# A nanobody against the response regulator rcp1

The nanobody covers a patch of rcp1, a response regulator from Bacteroidota, where a β-strand runs beside an α-helix. The patch mixes polar and hydrophobic side chains and extends onto nearby loops and a second helix.

Target sequence: MNKNGAIVVVEDDIDDQEMFKDVFSELNYKNEIIFCSDGQQALNYLTATAAEPFIVFSDINMPNLNGIELRKQIHENENIRIKTIPYLFFTTSAEHDAVVEAYSKSIQGFFIKPSSYNDLKDVLKTIIEYWQKCESPIYVK

Starting nanobody: QVQLQESGGGLVQPGGSLRLSCAASGSTSNILFMGWYRQPPGKQREWVATINTDGKTQYADSVKGRFAISRDNAKNTVYLQMNDLKPEDTAVYYCNAQEGMDNSWGQGTQVTVSS

Co-folded model of the target and the binder:
């Protein structure tokens, strides 16, 4: 886990993208923020990046490679160096049971997508602070 | 901000070829990837091909072996060579540039493969 690595957000909905951007602008983390508009952009970034990302936030329902398939390809790809990166899903309540059943053992978090700016900010801050407090193998000394 | 302008679309018979161009202008220093998407009539926009700053290329399975993406860094231009065109390749083709926090999209160019 690279605490200084990029925060990757995979979200296809333009309004949700803008809400994420506004929240990250307010939180002002020093991590680079990478926005991917679909799972294929995320896979392309993750296969080409030289530095290990810090964390991935992903929607599930996306064109061109949905979030479940993205997670599967990342996990199965021996050439991707992101094996310890926290991977978290956001979804609507209508999809909750299907996603939890399929992937509850393989992801580091599963959240109902907040509908308000402040709720989204609170959830993202909580998740990032949790993972920032974990020990990093690179800097254990 | 990046501005993208596509060109090279048109009408072609099955088995024919077209070459699409996408010129990037403006603040291009933050572009991580450029690529092509397409939107067939009545369908969602789908990914076609991507090229990164190091020249690594990736293709959708439906176009592998027929399409080739390339770029000219001096011109900030990305090309899509489309060979052996099929009726199912009929779509509006969109150029995309991924810039970390932002995605930029062109206006699209129509490709029609008429049987």
């Amino acid at each position: 886990m690279n605490k200084n690595g990029a925060i990757v957000v995979v979200e296809d909905d333009i309004d949700d993208q803008e809400m994420f951007k506004d929240v990250f602008s307010e939180l002002n983390y020093k991590n680079e923020i990478i926005f991917c508009s679909d799972g294929q952009q995320a896979l392309n970034y993750l296969t080409a990046t030289a530095a290990e990302p810090f964390i991935v936030f992903s929607d599930i329902n996306m064109p061109n490679l949905n979030g479940i398939e993205l997670r599967k390809q990342i996990h199965e790809n021996e050439n991707i160096r992101i094996k310890t990166i926290p991977y978290l899903f956001f979804t609507t309540s209508a999809e909750h049971d299907a996603v939890v059943e399929a992937y509850s053992k393989s992801i580091q978090g599963f959240f109902i997508k907040p509908s308000s700016y402040n709720d989204l900010k609170d959830v993202l801050k909580t998740i990032i602070e949790y993972w920032q407090k974990c020990e990093s193998p690179i800097y254990v000394k | 901000q990046v501005q993208l302008q596509e060109s090279g679309g048109g009408l072609v018979q099955p088995g024919g070829s077209l070459r699409l161009s996408c010129a990037a202008s403006g603040s291009t220093s933050n572009i991580l990837f450029m690529g092509w998407y397409r939107q067939p009539p009545g369908k969602q926009r789908e990914w076609v091909a991507t090229i990164n700053t190091d020249g690594k290329t990736q293709y959708a399975d439906s176009v592998k072996g027929r399409f080739a993406i390339s770029r000219d860094n001096a011109k900030n231009t990305v090309y899509l060579q489309m060979n052996d065109l099929k009726p199912e390749d009929t779509a509006v083709y969109y150029c995309n540039a991924q810039e970390g926090m932002d995605n930029s999209w062109g206006q699209g160019t129509q490709v029609t493969v008429s049987s």

Numbering is sequential along each chain and follows no antibody scheme. All structures and binding outcomes here come from computation, and none from measurement.

At the start, the binder's CDR3 lies along target strand residues I33 to F35 and reaches the helical residues K21 and Q41. CDR1 and CDR2 face the helix bearing target N44 and Y45, while framework residues meet target D38, Q40 and N64. Each variant is made from, and compared with, the best design so far.

## The strand edge and its surroundings

M101→R in CDR3 leaves computed binding about the same. Methionine lies against target K21, I33 and F35 and hydrogen-bonds to K21 through its backbone, whereas arginine keeps only the contact with F35. The lost contacts seem to cost little, and the starting design is retained.

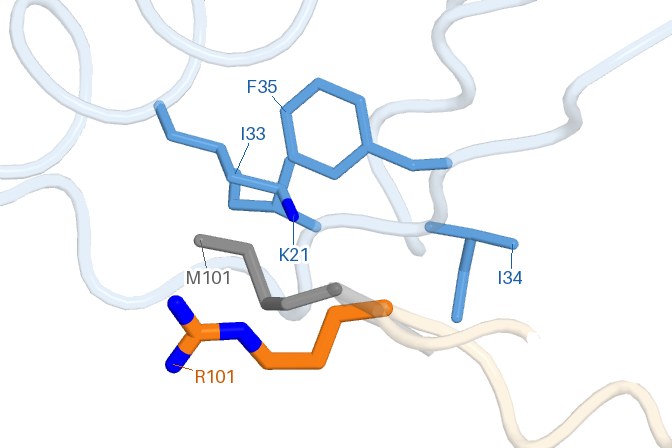
Binder M101→R near target K21, I33, I34 and F35, with the old side chain gray, the new one orange and target residues blue. Each close-up shows one of several predicted models, with close polar atoms joined by dashes; the text goes by what most predictions agree on, which may be fewer bonds.

With F33→S, T50→S and N103→L together, the nanobody is a poorer predicted binder, and the variant is dropped. Originally, binder F33 rests on target N44 and Y45, T50 hydrogen-bonds to target N44, and N103 to target Q41. The variant cannot be placed reliably on the target, so the loss of an aromatic ring or of polar partners is only a possible cause.

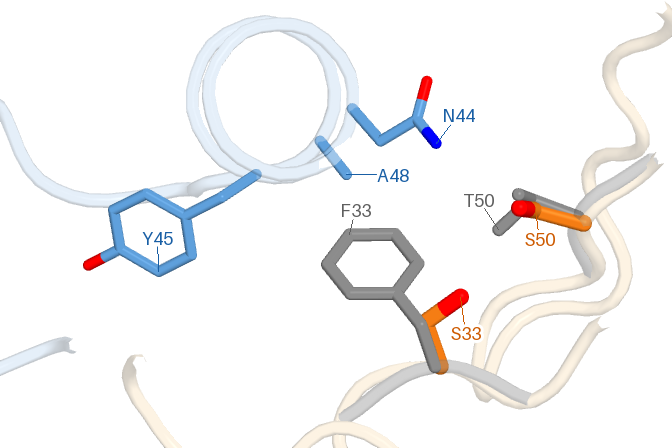
Binder F33→S and T50→S, laid onto the earlier design's pose, near target N44, Y45 and A48.

The combination K56→I, N96→F and G100→Y ranks about level with the start and is not kept. Binder residue 56 stays peripheral, and F96 leans on target Q41 where asparagine formed a hydrogen bond. Y100 covers target E32 and I34 but lacks glycine's backbone bond to target F35. Binder L32 also reaches target I34, while N103 loses its bond to target Q41, so added packing may be offsetting lost hydrogen bonds.

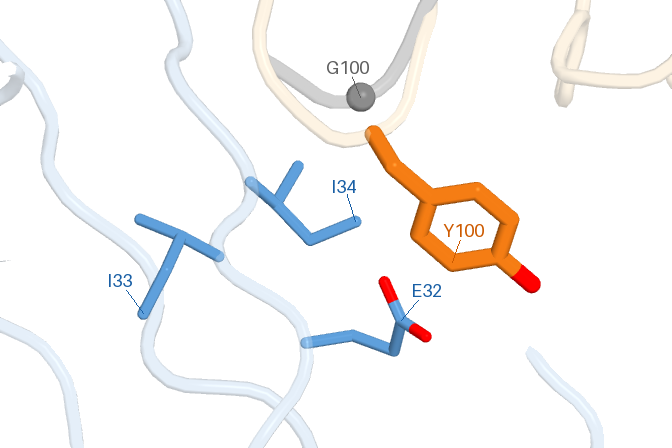
Binder G100→Y near target E32, I33 and I34.

## CDR1, CDR2 and the helical surfaces

F33→M in CDR1 raises computed binding and gives a new best design so far. Both side chains sit on target N44 and Y45, but their neighbors change. Binder N52 and Q58 gain hydrogen bonds to the backbone of target A48 and N44, respectively, while L32 eases off target Y45. Flexible methionine may let CDR2 settle against the helix more readily than a rigid ring does.

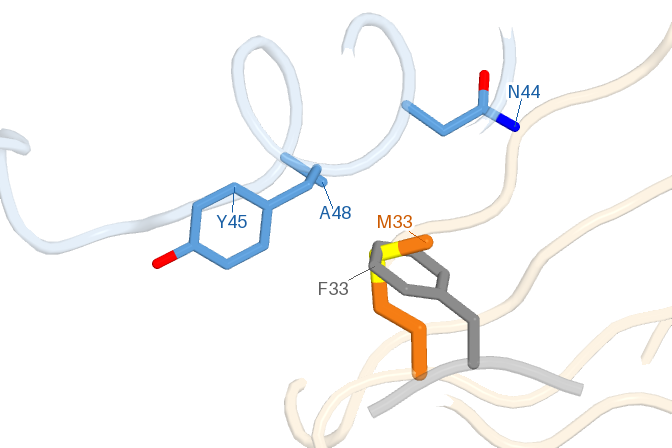
Binder F33→M near target N44, Y45 and A48.

D54→E in CDR2 makes no appreciable difference to the ranking and is set aside. Either acid merely grazes target A50, so the extra methylene finds no new partner.

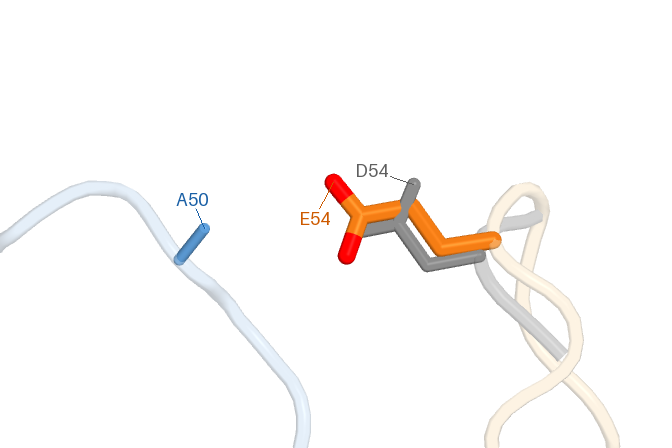
Binder D54→E near target A50.

The substitution M33→W is predicted to destabilize the complex, and methionine stays. Tryptophan keeps the contact with target Y45 but trades N44 for I34 and C36. Binder L32 and Y37 gain contacts, yet Q98 comes off target Q41, and N52 and Q58 lose the bonds to the helix backbone that arrived with methionine. The large indole probably disturbs the seating of the surrounding loops.

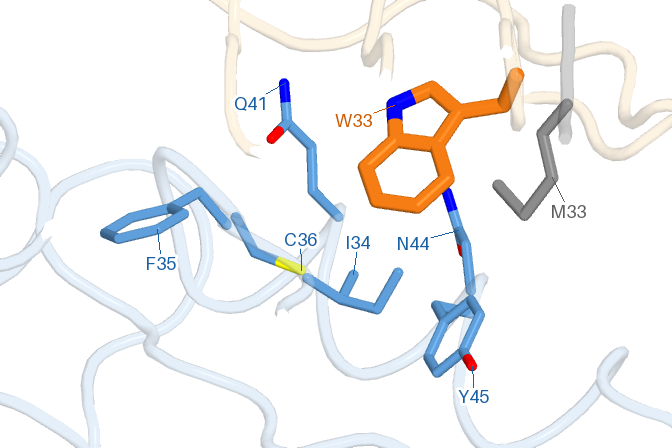
Binder M33→W near target I34, F35, C36, Q41, N44 and Y45.

After Q58→N in CDR2, computed binding holds roughly steady, and the best design so far stands. Glutamine lies against target N44 and hydrogen-bonds to its backbone and to target T47, while the shorter asparagine only brushes N44. Binder N52 also loses its bond, and W47 leaves target N44. New contacts from binder L32, Y37 and W47 to target Y45, D38 and N64, respectively, may compensate.

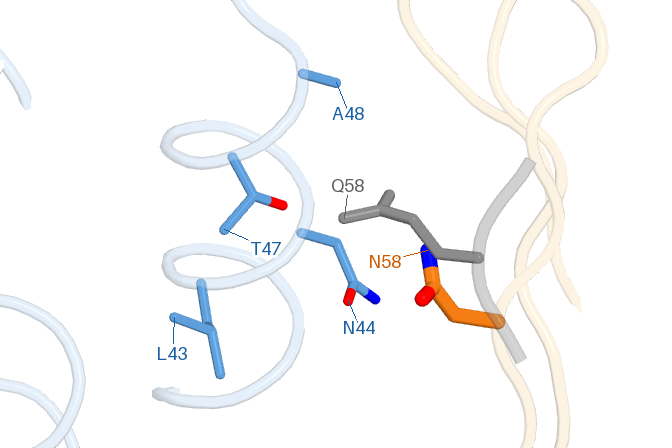
Binder Q58→N near target L43, N44, T47 and A48.

D102→Q in CDR3 ranks about the same and is not adopted. Aspartate forms a salt bridge with target K21, which neutral glutamine scarcely reaches. In this background, the charge pair appears dispensable.

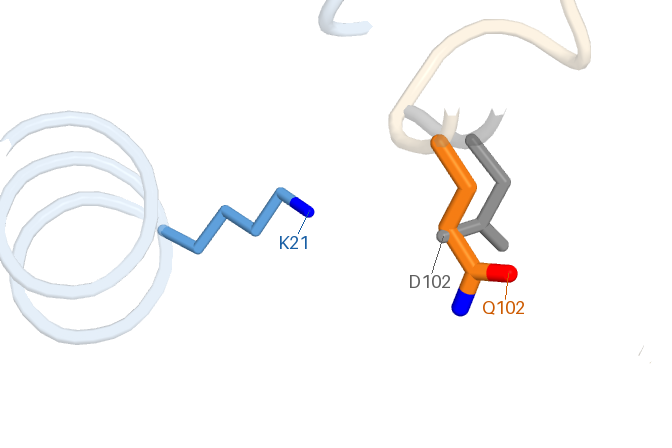
Binder D102→Q near target K21.

When K56→W, Q58→Y and N103→K are combined, computed binding falls sharply, and none is carried forward. Binder K56 had only skimmed target A48, but Q58 was bonded to target N44 and T47, and N103 to target Q41. No dependable arrangement emerges for the variant. Two new aromatic rings could crowd the helix, although the three substitutions cannot be judged separately.

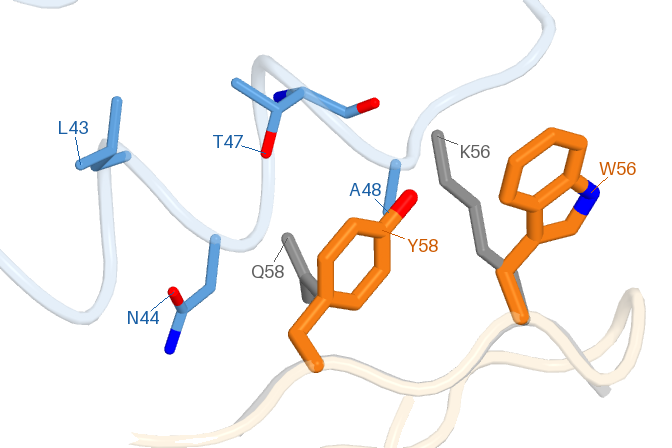
Binder Q58→Y and K56→W, laid onto the earlier design's pose, near target L43, N44, T47 and A48.

## Around the rim of the interface

N103→Q in CDR3 has little effect on predicted binding, so asparagine remains. The longer amide preserves the hydrogen bond to target Q41 and adds one to target S37. Polar groups at an exposed site also bond well to water, which may explain why the addition brings no benefit.

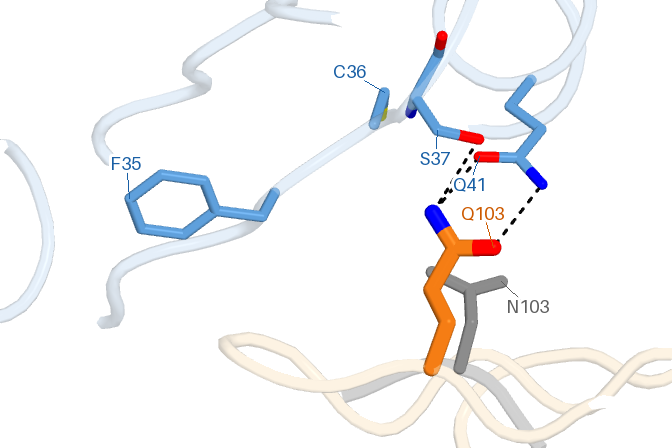
Binder N103→Q near target F35, C36, S37 and Q41.

The variant L32→V in CDR1 ranks alongside the best design so far and does not replace it. Leucine makes only glancing contact with target I34 and Y45, whereas valine settles against Y45. Either aliphatic side chain seems acceptable here.

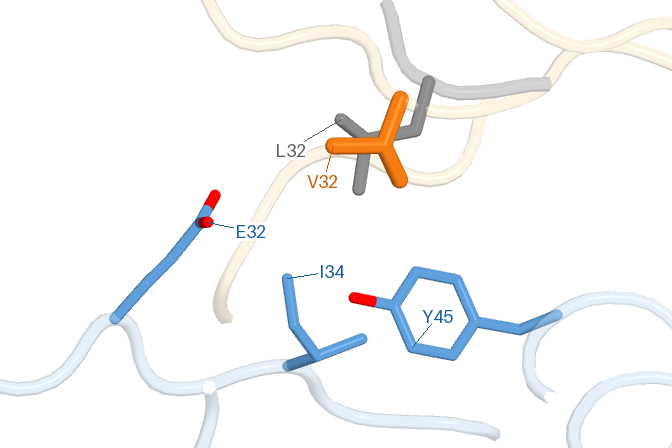
Binder L32→V near target E32, I34 and Y45.

Combining L32→V with Q58→A and M101→L yields a much poorer predicted binder, which is discarded. V32 again meets target Y45, and binder T50 gains contact with target N44. A58 gives up glutamine's bonds to target N44 and T47, while L101 keeps the backbone bond to target K21 and the packing on I33 and F35, but no longer packs on K21. Since valine alone is neutral, the other substitutions or the combination are likelier causes. The contacts do not explain the size of the drop, as asparagine at 58 loses the same bonds harmlessly.

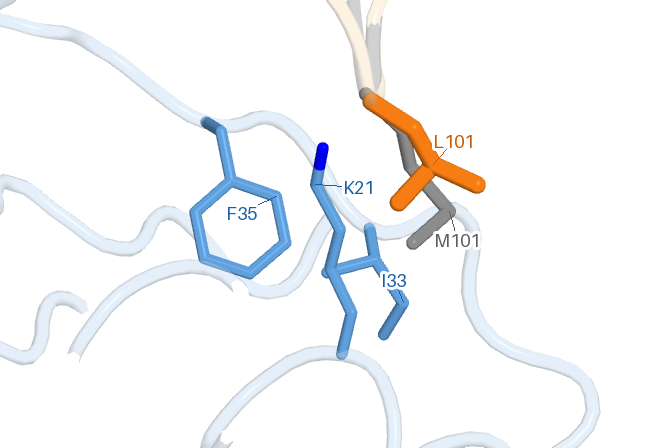
Binder M101→L near target K21, I33 and F35.

Q58→R on its own ranks far lower, and glutamine is retained. In place of glutamine's bonds to target N44 and T47, there is no trustworthy model of the complex to inspect. Given that asparagine is tolerated, arginine's length or positive charge is a more plausible problem than the missing bonds.

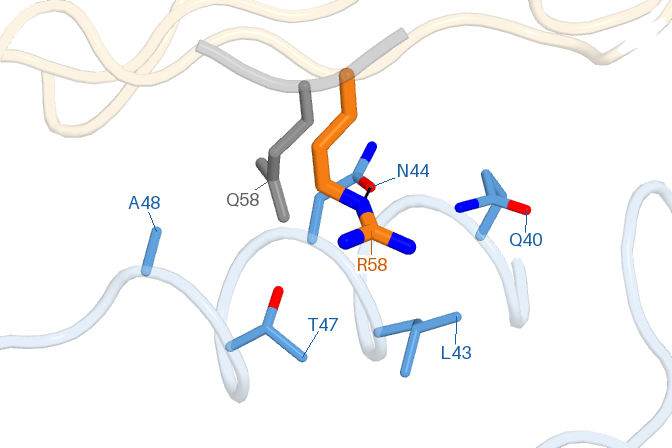
Binder Q58→R near target Q40, L43, N44, T47 and A48.

## Between strand and helix, and the adjoining loops

Q98→L in CDR3 is predicted to stabilize the complex, and this variant becomes the best design so far. Glutamine hydrogen-bonds to the backbone of target F35 and touches Q41. Leucine forgoes that bond and nestles among target I34, Q41 and Y45, while binder L32 also closes onto I34. This largely hydrophobic hollow between strand and helix probably suits a nonpolar side chain better than an amide.

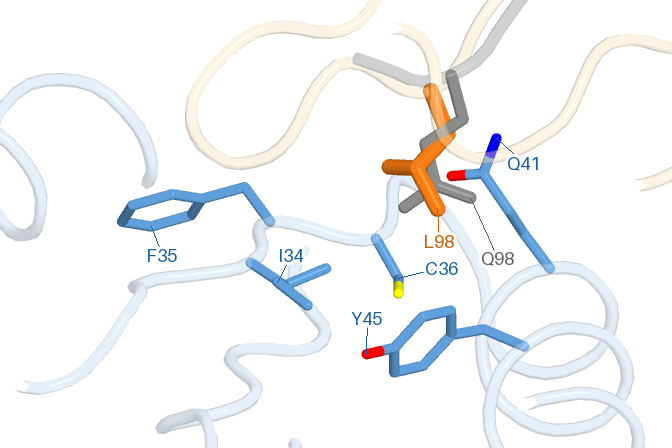
Binder Q98→L near target I34, F35, C36, Q41 and Y45.

With L32→Q, M33→L and N103→D, computed binding goes down steeply, and the set is rejected. Q32 keeps the contact with target I34, adds Y45 and hydrogen-bonds to target E32, while L33 covers target N44 and Y45 as methionine did. D103 retains the bond to target Q41 but exchanges the F35 backbone for S37. Binder L98 reaches target C36, and T50 touches target N44 without its former hydrogen bond. These shifts do not clearly account for the loss, though a new negative charge near target D38 could contribute.

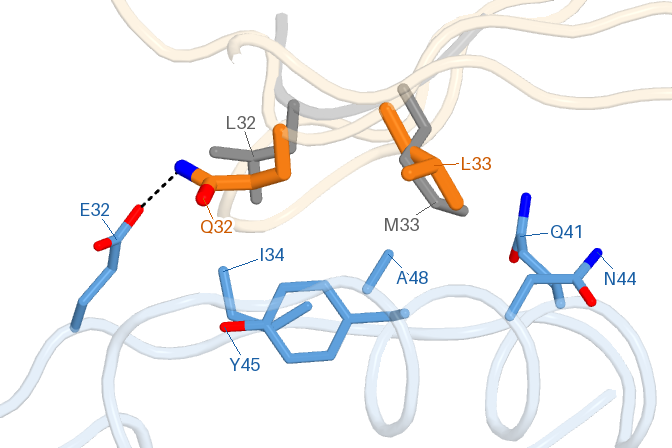
Binder L32→Q and M33→L near target E32, I34, Q41, N44, Y45 and A48.

Q58→N, G100→R and M101→Y together make a better predicted binder, and all three are carried forward. R100 gives up glycine's backbone bond to target F35 but lies along target E32 and forms a salt bridge with it. Y101 keeps methionine's packing and backbone pairing with target I33, and leaves K21 and F35 for E32. N58 again only brushes target N44. Binder Y37, W47 and L98 gain packing on target D38, N64 and C36, respectively, while L32 leaves target I34 and W47 leaves target N44. Because Q58→N was neutral in an earlier background, the CDR3 pair is the likelier source of the gain, but neither member is isolated.

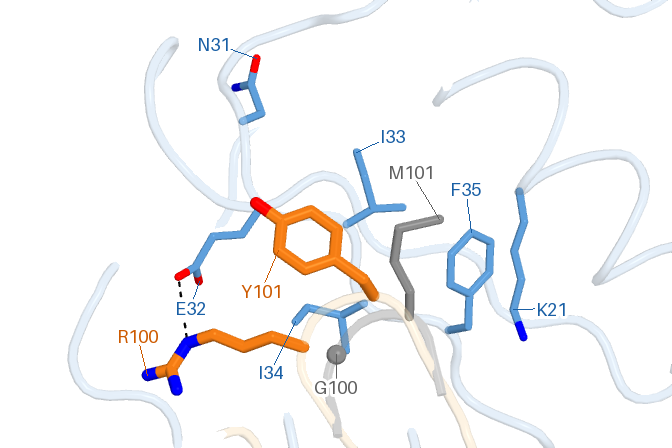
Binder M101→Y and G100→R near target K21, N31, E32, I33, I34 and F35.

D102→G lowers computed binding, so aspartate stays. Glycine loses the salt bridge to target K21 and makes only faint contact with F35, although binder Y101 gains a backbone bond to K21 and L32 returns to target I34. Since glutamine was tolerated earlier, charge may not be the whole explanation. Glycine could loosen the loop, or the bridge could matter more now that residue 101 no longer packs on K21.

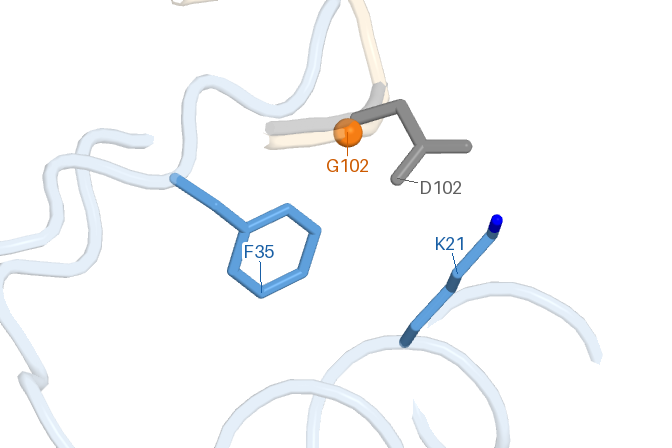
Binder D102→G near target K21 and F35.

N52→A in CDR2 leaves the ranking essentially unchanged and is not kept. In this background asparagine just skirts target A48, and alanine makes no consistent contact, so there is apparently little to lose.

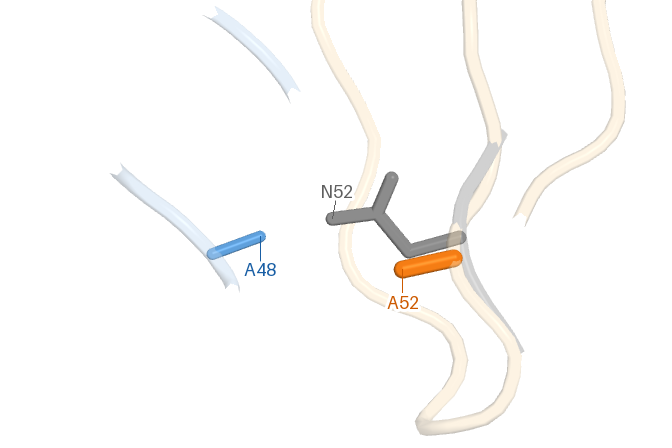
Binder N52→A near target A48.

## The interface as a whole

The best design overall carries F33→M, Q58→N, Q98→L, G100→R and M101→Y. It ranks far above the start in predicted binding, and its interface is modelled with confidence.

Final nanobody: QVQLQESGGGLVQPGGSLRLSCAASGSTSNILMMGWYRQPPGKQREWVATINTDGKTNYADSVKGRFAISRDNAKNTVYLQMNDLKPEDTAVYYCNALERYDNSWGQGTQVTVSS

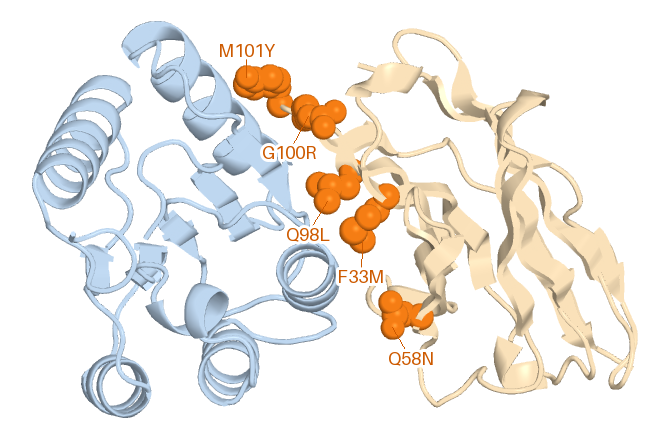
The whole final complex, with the target pale blue, the binder pale orange and side chains that differ from the start as orange spheres.

The predictions favor moderately sized hydrophobic side chains at the center of this surface: leucine at binder position 98, among target I34, C36, Q41 and Y45, and methionine at 33, over target N44 and Y45. Each is supported by a single substitution. At the strand's edge they favor, as part of a combination, arginine at 100 paired with target E32 and tyrosine at 101 against target E32 and I33.

Polar contacts surround this center. Binder D102 pairs with target K21, N96 and N103 bond to target Q41, and T50 to target N44. In the framework, Y37 meets target D38 and W47 covers target Q40 and N64, though neither is varied. An amide of either length serves at 58 and 103, while the changes tried at 52 and 54 matter little.

The predictions argue against tryptophan at 33, arginine at 58 and glycine at 102. More tentatively, because the evidence comes from combinations, they discourage serine or leucine at 33, alanine or tyrosine at 58, and replacing the amide at 103 with a charged or hydrophobic group.